Side-chain replacements in a minibinder against a mycobacterial hydrolase

A site made largely of β-strands poses two chemical problems at once. A partner has to satisfy backbone amides and carbonyls that would otherwise bond to water, and it has to fit its side chains to the surface beside them. Here the site belonged to a Mycobacterium hydrolase, possibly a single domain of it, and the partner was a 72-residue minibinder.

Target sequence: MLCFTGAPLTHDLCVHGNPVVELVHSSDNPYVDVFVRVSEVDAKGRSRNVSDGYRRLGDAPELVRVELDAIAHRFRADSRIRVLIAGSWFPRYARNLGTPEPILTGRQLKPATHAVHFGRSRLLLPVG

Starting binder: GILIIPFEEVEEFEIELNGKTYFVVKPNVIEYYEEDDGNRTLVKVKIYKNVYDEDTDELVKQIVLFEVEYEQ

Backbone model:
């Protein structure tokens, strides 16, 4: 499970619509399950879930786009935006995330290498 | 409008593996290997800081920031 936490916001940020994560990924396994959660971390360090997204691909492209549930949410000044990413490269993913479906359904028993280039990956927020 | 937040600009990065949390300073690539023989799963994780040439996009330097191997 990967967790990315941004700097404290300098002003309120109003998000209306579907957040998107664009994940640059490569693998020799055609099955890719990706779960994404966007959270707000307040000035006291408390985390509140804001939106989730999940995508299952059987022949994943190098750029994996995950659309999260639509929201109308105001991130407060001095809070931080946190992104949590989990995928099929963590066999215990589905047990820990409380998803409605098993993420690893249809998985085959063979070696797999996954590379996540999160330095080339990004979060897109519909603001306004 | 669309606000774009690149992950390379994050303040804090953490990874949770097998119930344990690790902090890594400014990584940009995670490589995850898994091998499952039906009885055990072998996991190898490597986290890098890769430096690329701005013009050519070629890898100039790779620093291994964290690596672990475990069975589950």
């Amino acid at each position: 499970m990967l967790c990315f936490t941004g700097a404290p916001l300098t002003h309120d940020l109003c998000v209306h619509g579907n957040p998107v994560v664009e994940l640059v990924h490569s693998s020799d396994n055609p099955y890719v399950d990706v779960f994404v959660r966007v959270s707000e971390v307040d000035a006291k360090g408390r985390s509140r879930n804001v939106s989730d997204g999940y995508r299952r691909l059987g022949d994943a492209p190098e750029l994996v786009r995950v659309e999260l549930d639509a929201i109308a949410h105001r991130f407060r000044a001095d809070s931080r935006i946190r992104v949590l990413i989990a995928g099929s490269w963590f066999p215990r993913y589905a047990r820990n995330l409380g998803t409605p479906e098993p993420i690893l359904t249809g998985r085959q028993l063979k070696p797999a290498t996954h590379a996540v280039h999160f330095g080339r990956s990004r979060l897109l927020l519909p603001v306004g | 409008g669309i606000l774009i937040i690149p992950f390379e600009e994050v303040e804090e990065f953490e990874i949770e593996l097998n119930g344990k949390t690790y902090f890594v300073v400014k990584p940009n690539v995670i490589e995850y290997y898994e091998e499952d023989d039906g009885n055990r799963t072998l996991v190898k994780v490597k986290i890098y800081k890769n430096v690329y040439d701005e013009d050519t996009d070629e890898l100039v330097k790779q620093i291994v920031l964290f690596e672990v191997e475990y069975e589950q």

All structures and binding outcomes here were computed, and none was measured. In the starting model, binder strand 1 paired with the target around L123 to V127, strand 2 with target M1 to T5, and strand 4 with target A112 to G119. Each variant was made from the parent sequence, meaning the best design up to that point.

The E11R+E16Q+L17K variant was classified as affinity-reducing in the prediction. In the parent, binder E11 and E16 made backbone hydrogen bonds to target T5 and M1, and binder L17 rested on target F90. The variant could not be placed reliably, so its contacts were unknown. Putting a charged lysine beside an aromatic ring may have cost hydrophobic packing, but the replacements were not tested separately.

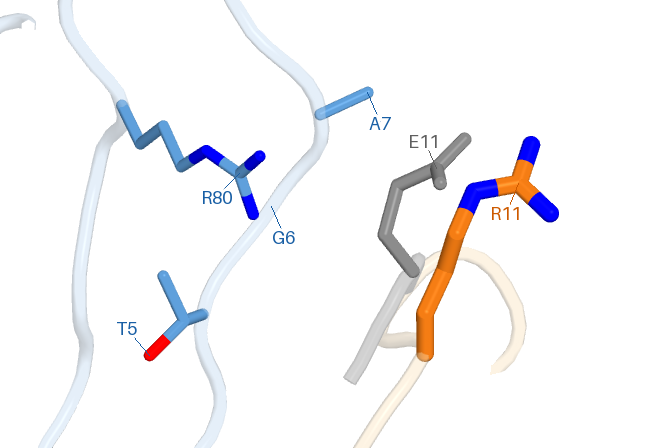
E11R near target T5, G6, A7 and R80, with the old side chain in gray, the new one in orange and target residues in blue. Dashes in these pictures mark polar contacts in a single prediction; some don't hold up in repeat predictions, and the text doesn't count them.

I2K+N28Y sharply lowered predicted affinity. Binder I2 had lain against target L124 and P126, a nonpolar surface with little to offer a lysine's charge. Binder N28 had bonded through its backbone to target F118 and G119, and a bulky tyrosine might have disturbed that pairing. With no dependable model of the complex, both explanations remained inferences.

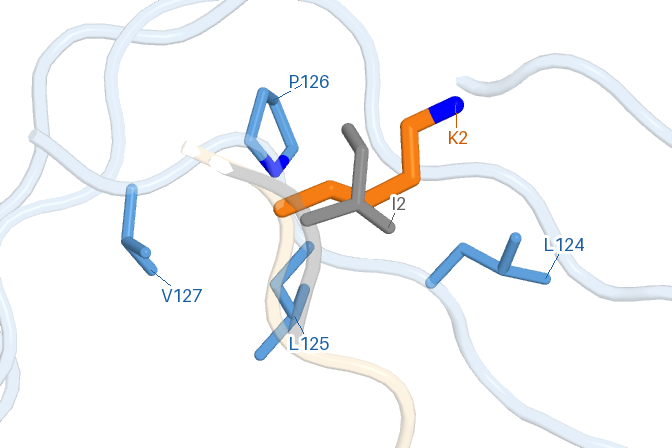
I2K beside target L124, L125, P126 and V127.

With F7H+E12I+K49V built in, the binder was predicted to be a far looser partner, and its placement became uncertain. Binder F7 had occupied a largely hydrophobic pocket that included target F4, V21, V83, I85, F118 and L123, where the smaller, more polar histidine would probably fit poorly. Isoleucine also could not keep the salt bridge from binder E12 to target R80. Binder K49 had made no consistent contact.

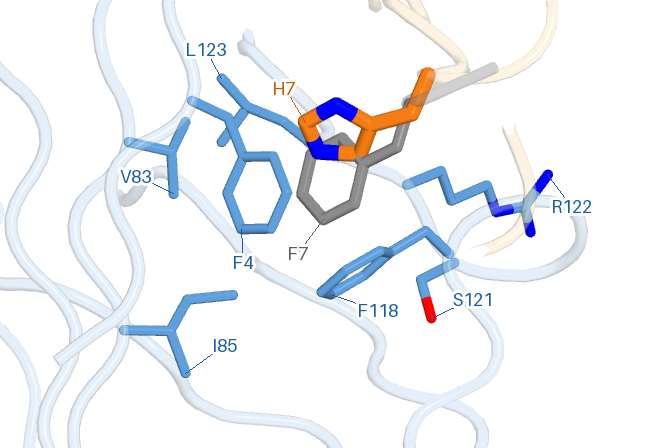
F7H among target F4, V83, I85, F118 and L123.

Computed binding after E31F+Y32V+D36E was much weaker. Binder Y32 had packed against target W89, F90 and P91 and hydrogen-bonded to the W89 backbone, and valine has neither the reach nor the hydroxyl for that role. Binder E31 had only grazed the target, while D36 had touched target L109. Loss of the tyrosine was a plausible cause, though no trustworthy bound structure emerged to support it.

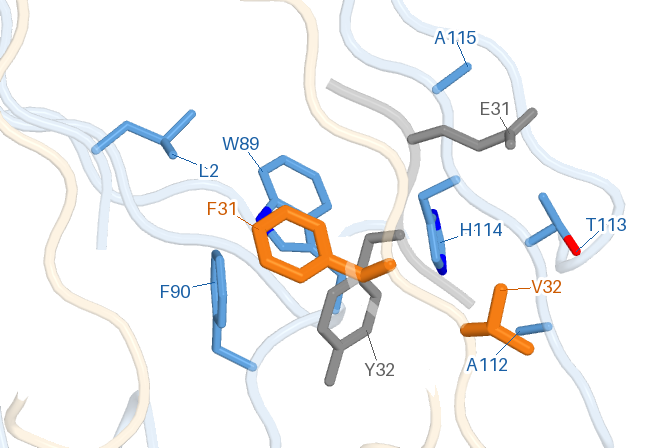
Y32V and E31F, laid onto the parent's pose, near target W89, F90, H114 and A115.

Against the parent sequence, L3M+E11D+I30M won on predicted affinity. Binder I30 had contacted target L2 and F118; methionine kept both and extended its packing to target W89, F90 and V116. Its longer, unbranched chain may have filled this hydrophobic patch better, although the gain belonged to the set as a whole. Binder M3 kept target L13 and V127 but stopped packing against L125, and binder D11 made the same contacts as the glutamate had. All three replacements were carried forward.

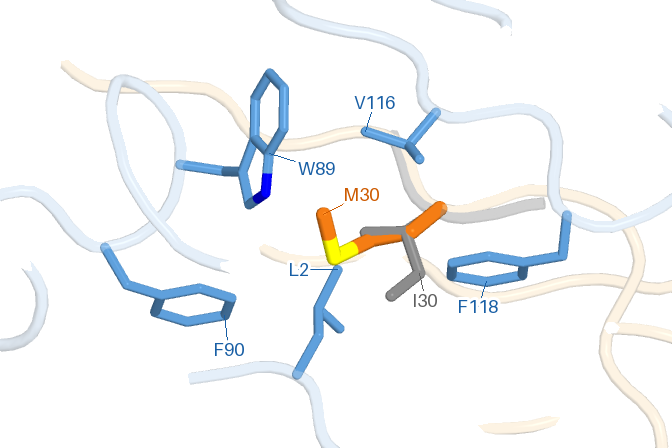
I30M among target L2, W89, F90, V116 and F118.

The F7H+E12P+Y32E form performed far worse than the new parent in the prediction, which gave no reliable binding mode. Binder F7 in its pocket and Y32 on target W89, F90 and P91 both gave way to more polar residues. Proline at binder position 12 removed the charge that paired with target R80, along with an amide hydrogen where the backbone paired with target T5. Any of these could have contributed.

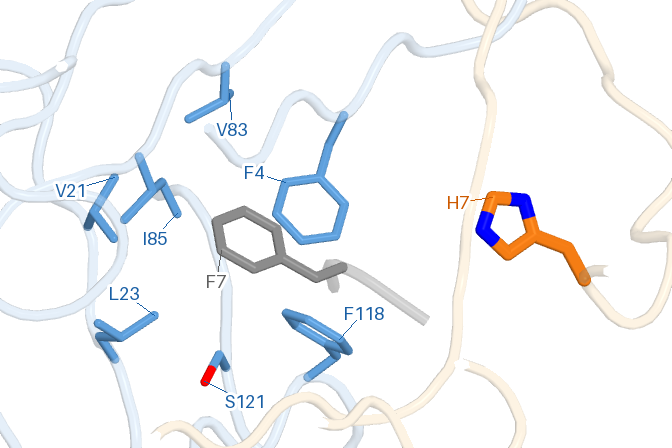
F7H, laid onto the parent's pose, among target F4, V21, L23, V83, I85 and F118.

The prediction classed P6G+V10M as affinity-enhancing. Binder V10 had touched target F4 and T5 from a loop, and the longer methionine reached target G6 as well. Binder position 6 only brushed target S121 and R122, as either proline or glycine. Added packing or a freer backbone just ahead of binder F7 could have helped. This variant became the parent sequence.

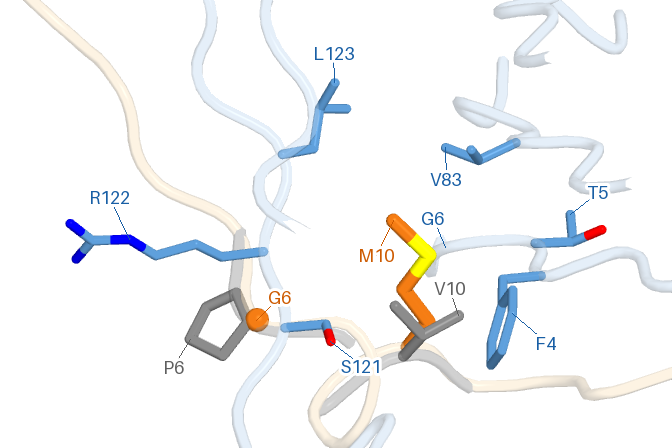
V10M and P6G near target F4, T5, G6, S121 and R122.

V29L+Y32E+E35M lowered the modelled affinity. Binder E32 kept the backbone bond to target H114 but lost the tyrosine's packing against target W89, F90 and P91, and binder I15 and L17 also lost touch with F90. This suggested that a carboxylate was a poor neighbour for the aromatic cluster. Binder M35 also gave up the contact with target P111, and the salt bridge from binder E14 to target R82 disappeared. Binder L29 still met target H117.

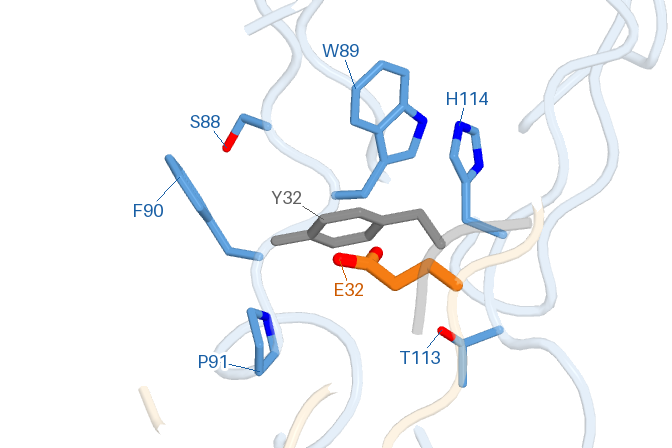
Y32E beside target W89, F90, P91 and H114.

Given E14D+E16V, the target was expected to find the binder an essentially unchanged partner. The shorter binder D14 lost the salt bridge to target R82 but kept its backbone bond to target C3, and binder V16 preserved the bonding and packing at target M1. Backbone pairing seemed to matter more than charge at these positions. The parent sequence was retained.

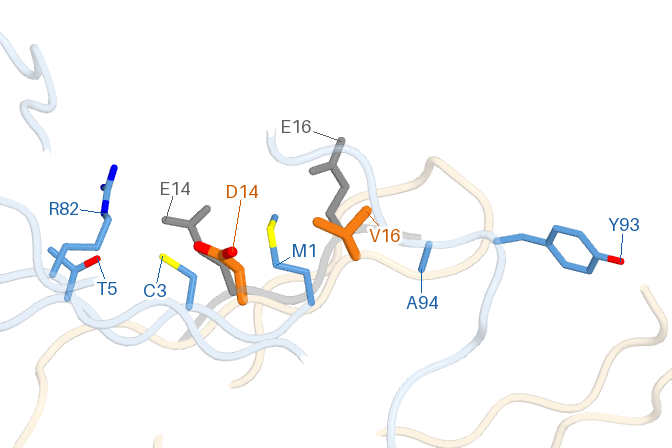
E14D and E16V near target M1, C3, R82 and Y93.

Predicted binding after E31Y+E34P+D36P was stronger. Binder Y31 settled against target A115, which the glutamate had hardly reached. Binder P34 traded a backbone bond to target A112 and contact with P91 for packing along target P111, A112 and T113, and binder P36 gained contact with P111. Elsewhere, binder N18 gained a hydrogen bond to target Y93, while the bridge to target R82 and the contact of binder Y32 with target F90 were among the losses. Exchanging acids for rings may have suited this mostly uncharged stretch. The set was carried forward.

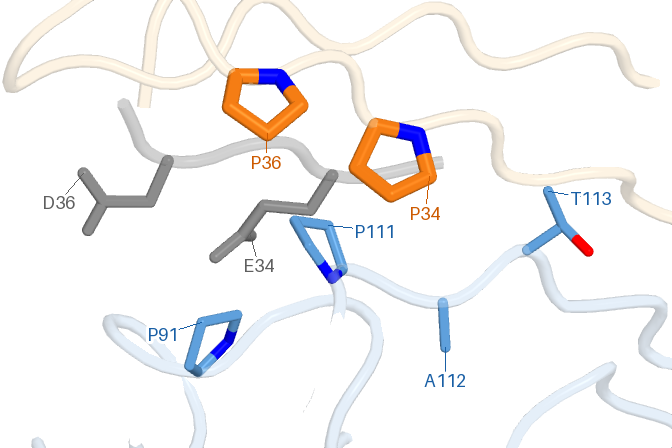
E34P and D36P beside target P91, P111, A112 and T113.

The N28Q+Y31Q variant lost to the parent sequence on computed affinity. Binder Q28 kept the backbone bonds to target F118 and G119, whereas Q31 only skimmed target H114 and A115. The missing ring on A115 was the visible difference, though an effect of N28Q could not be excluded.

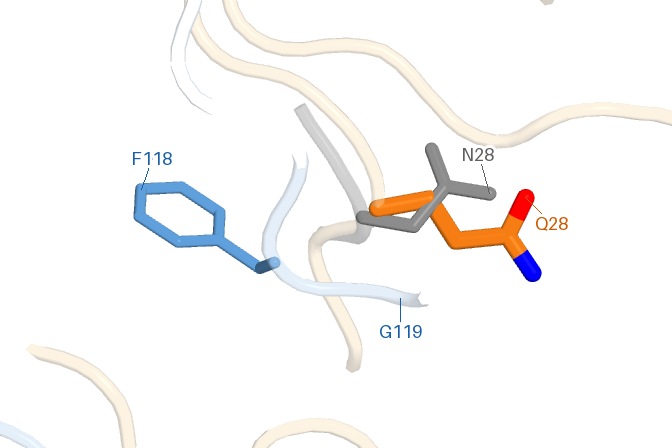
N28Q beside target F118 and G119.

The I2V+V29N form was predicted to perform worse than the parent. Binder V2, one carbon smaller than isoleucine, still touched target L124 but no longer reached P126. Binder N29 stayed against target H117, although asparagine generally favors a strand less than valine does. Hydrogen bonds from binder E16 and N18 to target Y93 were also lost, so the cost may have been spread across the interface.

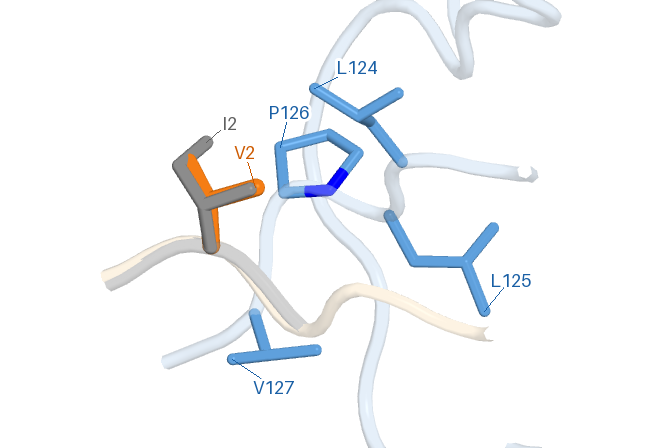
I2V beside target L124, L125, P126 and V127.

F7Y+E16L+N28M was computed to be strongly affinity-reducing. Binder Y7 kept target F4, F118 and S121 but lost V21, V83, I85, R122 and L123, as might happen if the nonpolar pocket would not bury a hydroxyl. Binder L16 added packing against target Y93, and binder M28 kept its backbone bonds. The contacts therefore pointed to position 7, without isolating it.

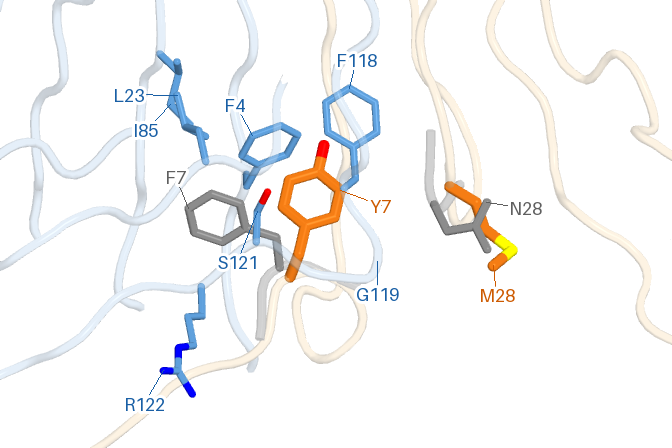
F7Y and N28M near target F4, I85, F118, G119 and S121.

E12M+E16D left predicted affinity about unchanged. Binder M12 exchanged the salt bridge to target R80 for packing against target T5, and neighbouring binder D11 took over the bridge, which may have compensated. Binder D16 stayed paired with target M1 but lost the bond to target Y93. Neither replacement was kept.

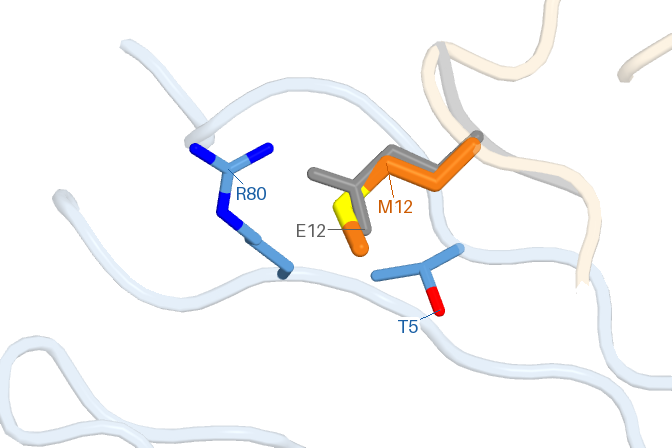
E12M beside target T5 and R80.

Engineering in N28I+Y32W+P34H made the binder a much looser partner in the model. The binder shifted on the target, and all three new residues made only glancing contact. Backbone bonds to target F118, G119 and H114 were lost, and binder F13 came away from target L2 and F118. Larger rings at positions 32 and 34, or branching at 28, may have been incompatible with the pairing of strand 4.

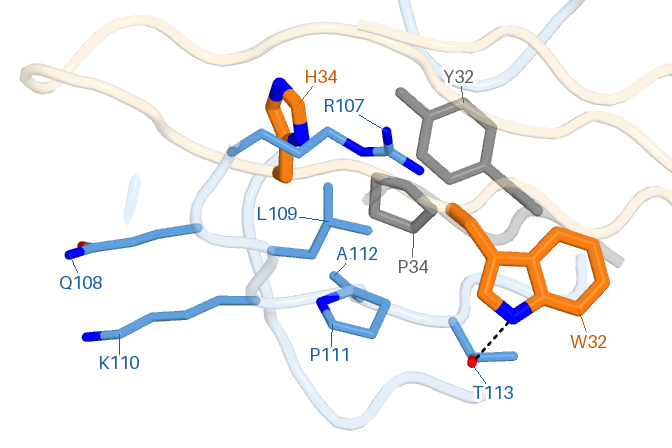
Y32W and P34H, with the old binder laid onto the new pose, near target Q108, K110, P111, A112 and T113.

Modelled binding after M30F+P34L was weaker. Binder F30 touched the same target residues as the methionine. Binder L34 lost the proline's packing along target P111 to T113 but restored the backbone bond to A112, and some packing was gained elsewhere. A rigid ring may have fitted position 30 less comfortably, but the contacts did not clearly explain the result.

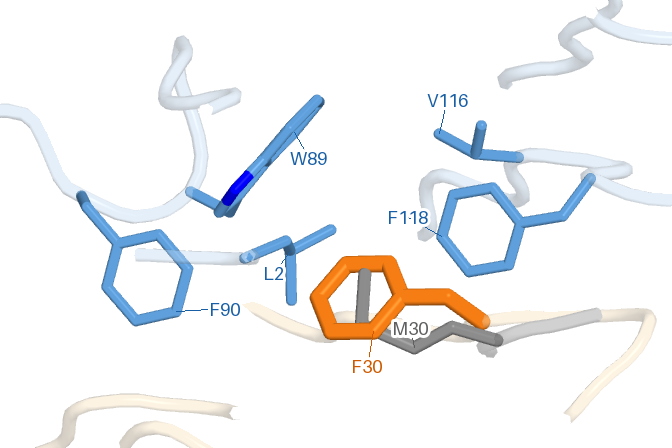
M30F among target L2, W89, F90, V116 and F118.

The E8V+P34S variant beat the parent sequence on predicted affinity. Serine gave up the proline's packing and restored the backbone bond to target A112, while binder Y32 regained target F90 and binder Y33 and E35 met target P111. Binder V8 largely withdrew from target G119, and binder F7 lost target V21 and L123. Leucine had restored the same A112 bond in a losing variant, so that bond alone did not account for both outcomes. Both replacements were kept.

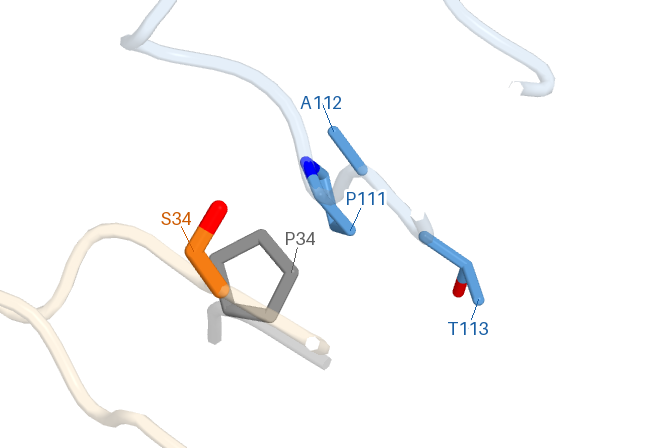
P34S beside target P111, A112 and T113.

That variant was the best design overall, differing from the start by L3M+P6G+E8V+V10M+E11D+I30M+E31Y+E34S+D36P. It was predicted to bind far better than the starting binder, and its interface was modelled with confidence.

Final binder: GIMIIGFVEMDEFEIELNGKTYFVVKPNVMYYYSEPDGNRTLVKVKIYKNVYDEDTDELVKQIVLFEVEYEQ

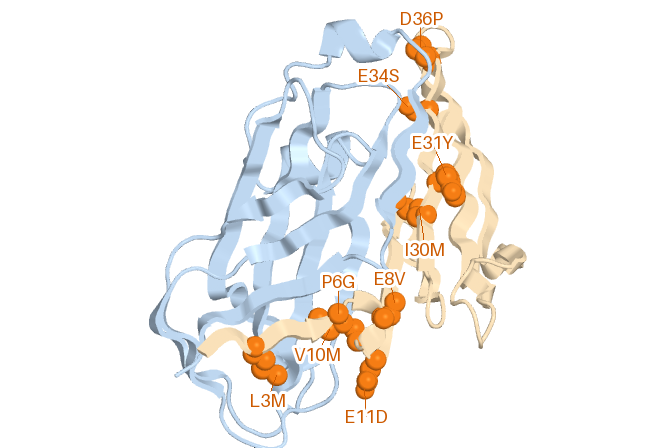
The whole final complex, with the target in pale blue, the binder in pale orange and side chains that differ from the start as orange spheres.

The predictions favored a binder that paired strands 1, 2 and 4 with the target backbone and set well-fitted hydrophobic side chains alongside. Because replacements always came in groups, preferences at single positions remained inferences. The main anchors appeared to be phenylalanine at binder position 7, in the pocket of target F4, V83, I85 and F118, and tyrosine at 32, on target W89 and F90. The better designs supported them with isoleucine at 2, flexible methionines at 10 and 30, and tyrosine at 31. Serine at 34 and proline at 36 suited the end of strand 4, while positions 12, 14 and 16 tolerated some change when backbone pairing survived. The predictions disfavored variants with a more polar ring at 7, with valine, glutamate or tryptophan at 32, with a charged or shorter residue at 2, or with phenylalanine at 30. Every variant that replaced binder N28 also lost ground, so they favored leaving that asparagine in place.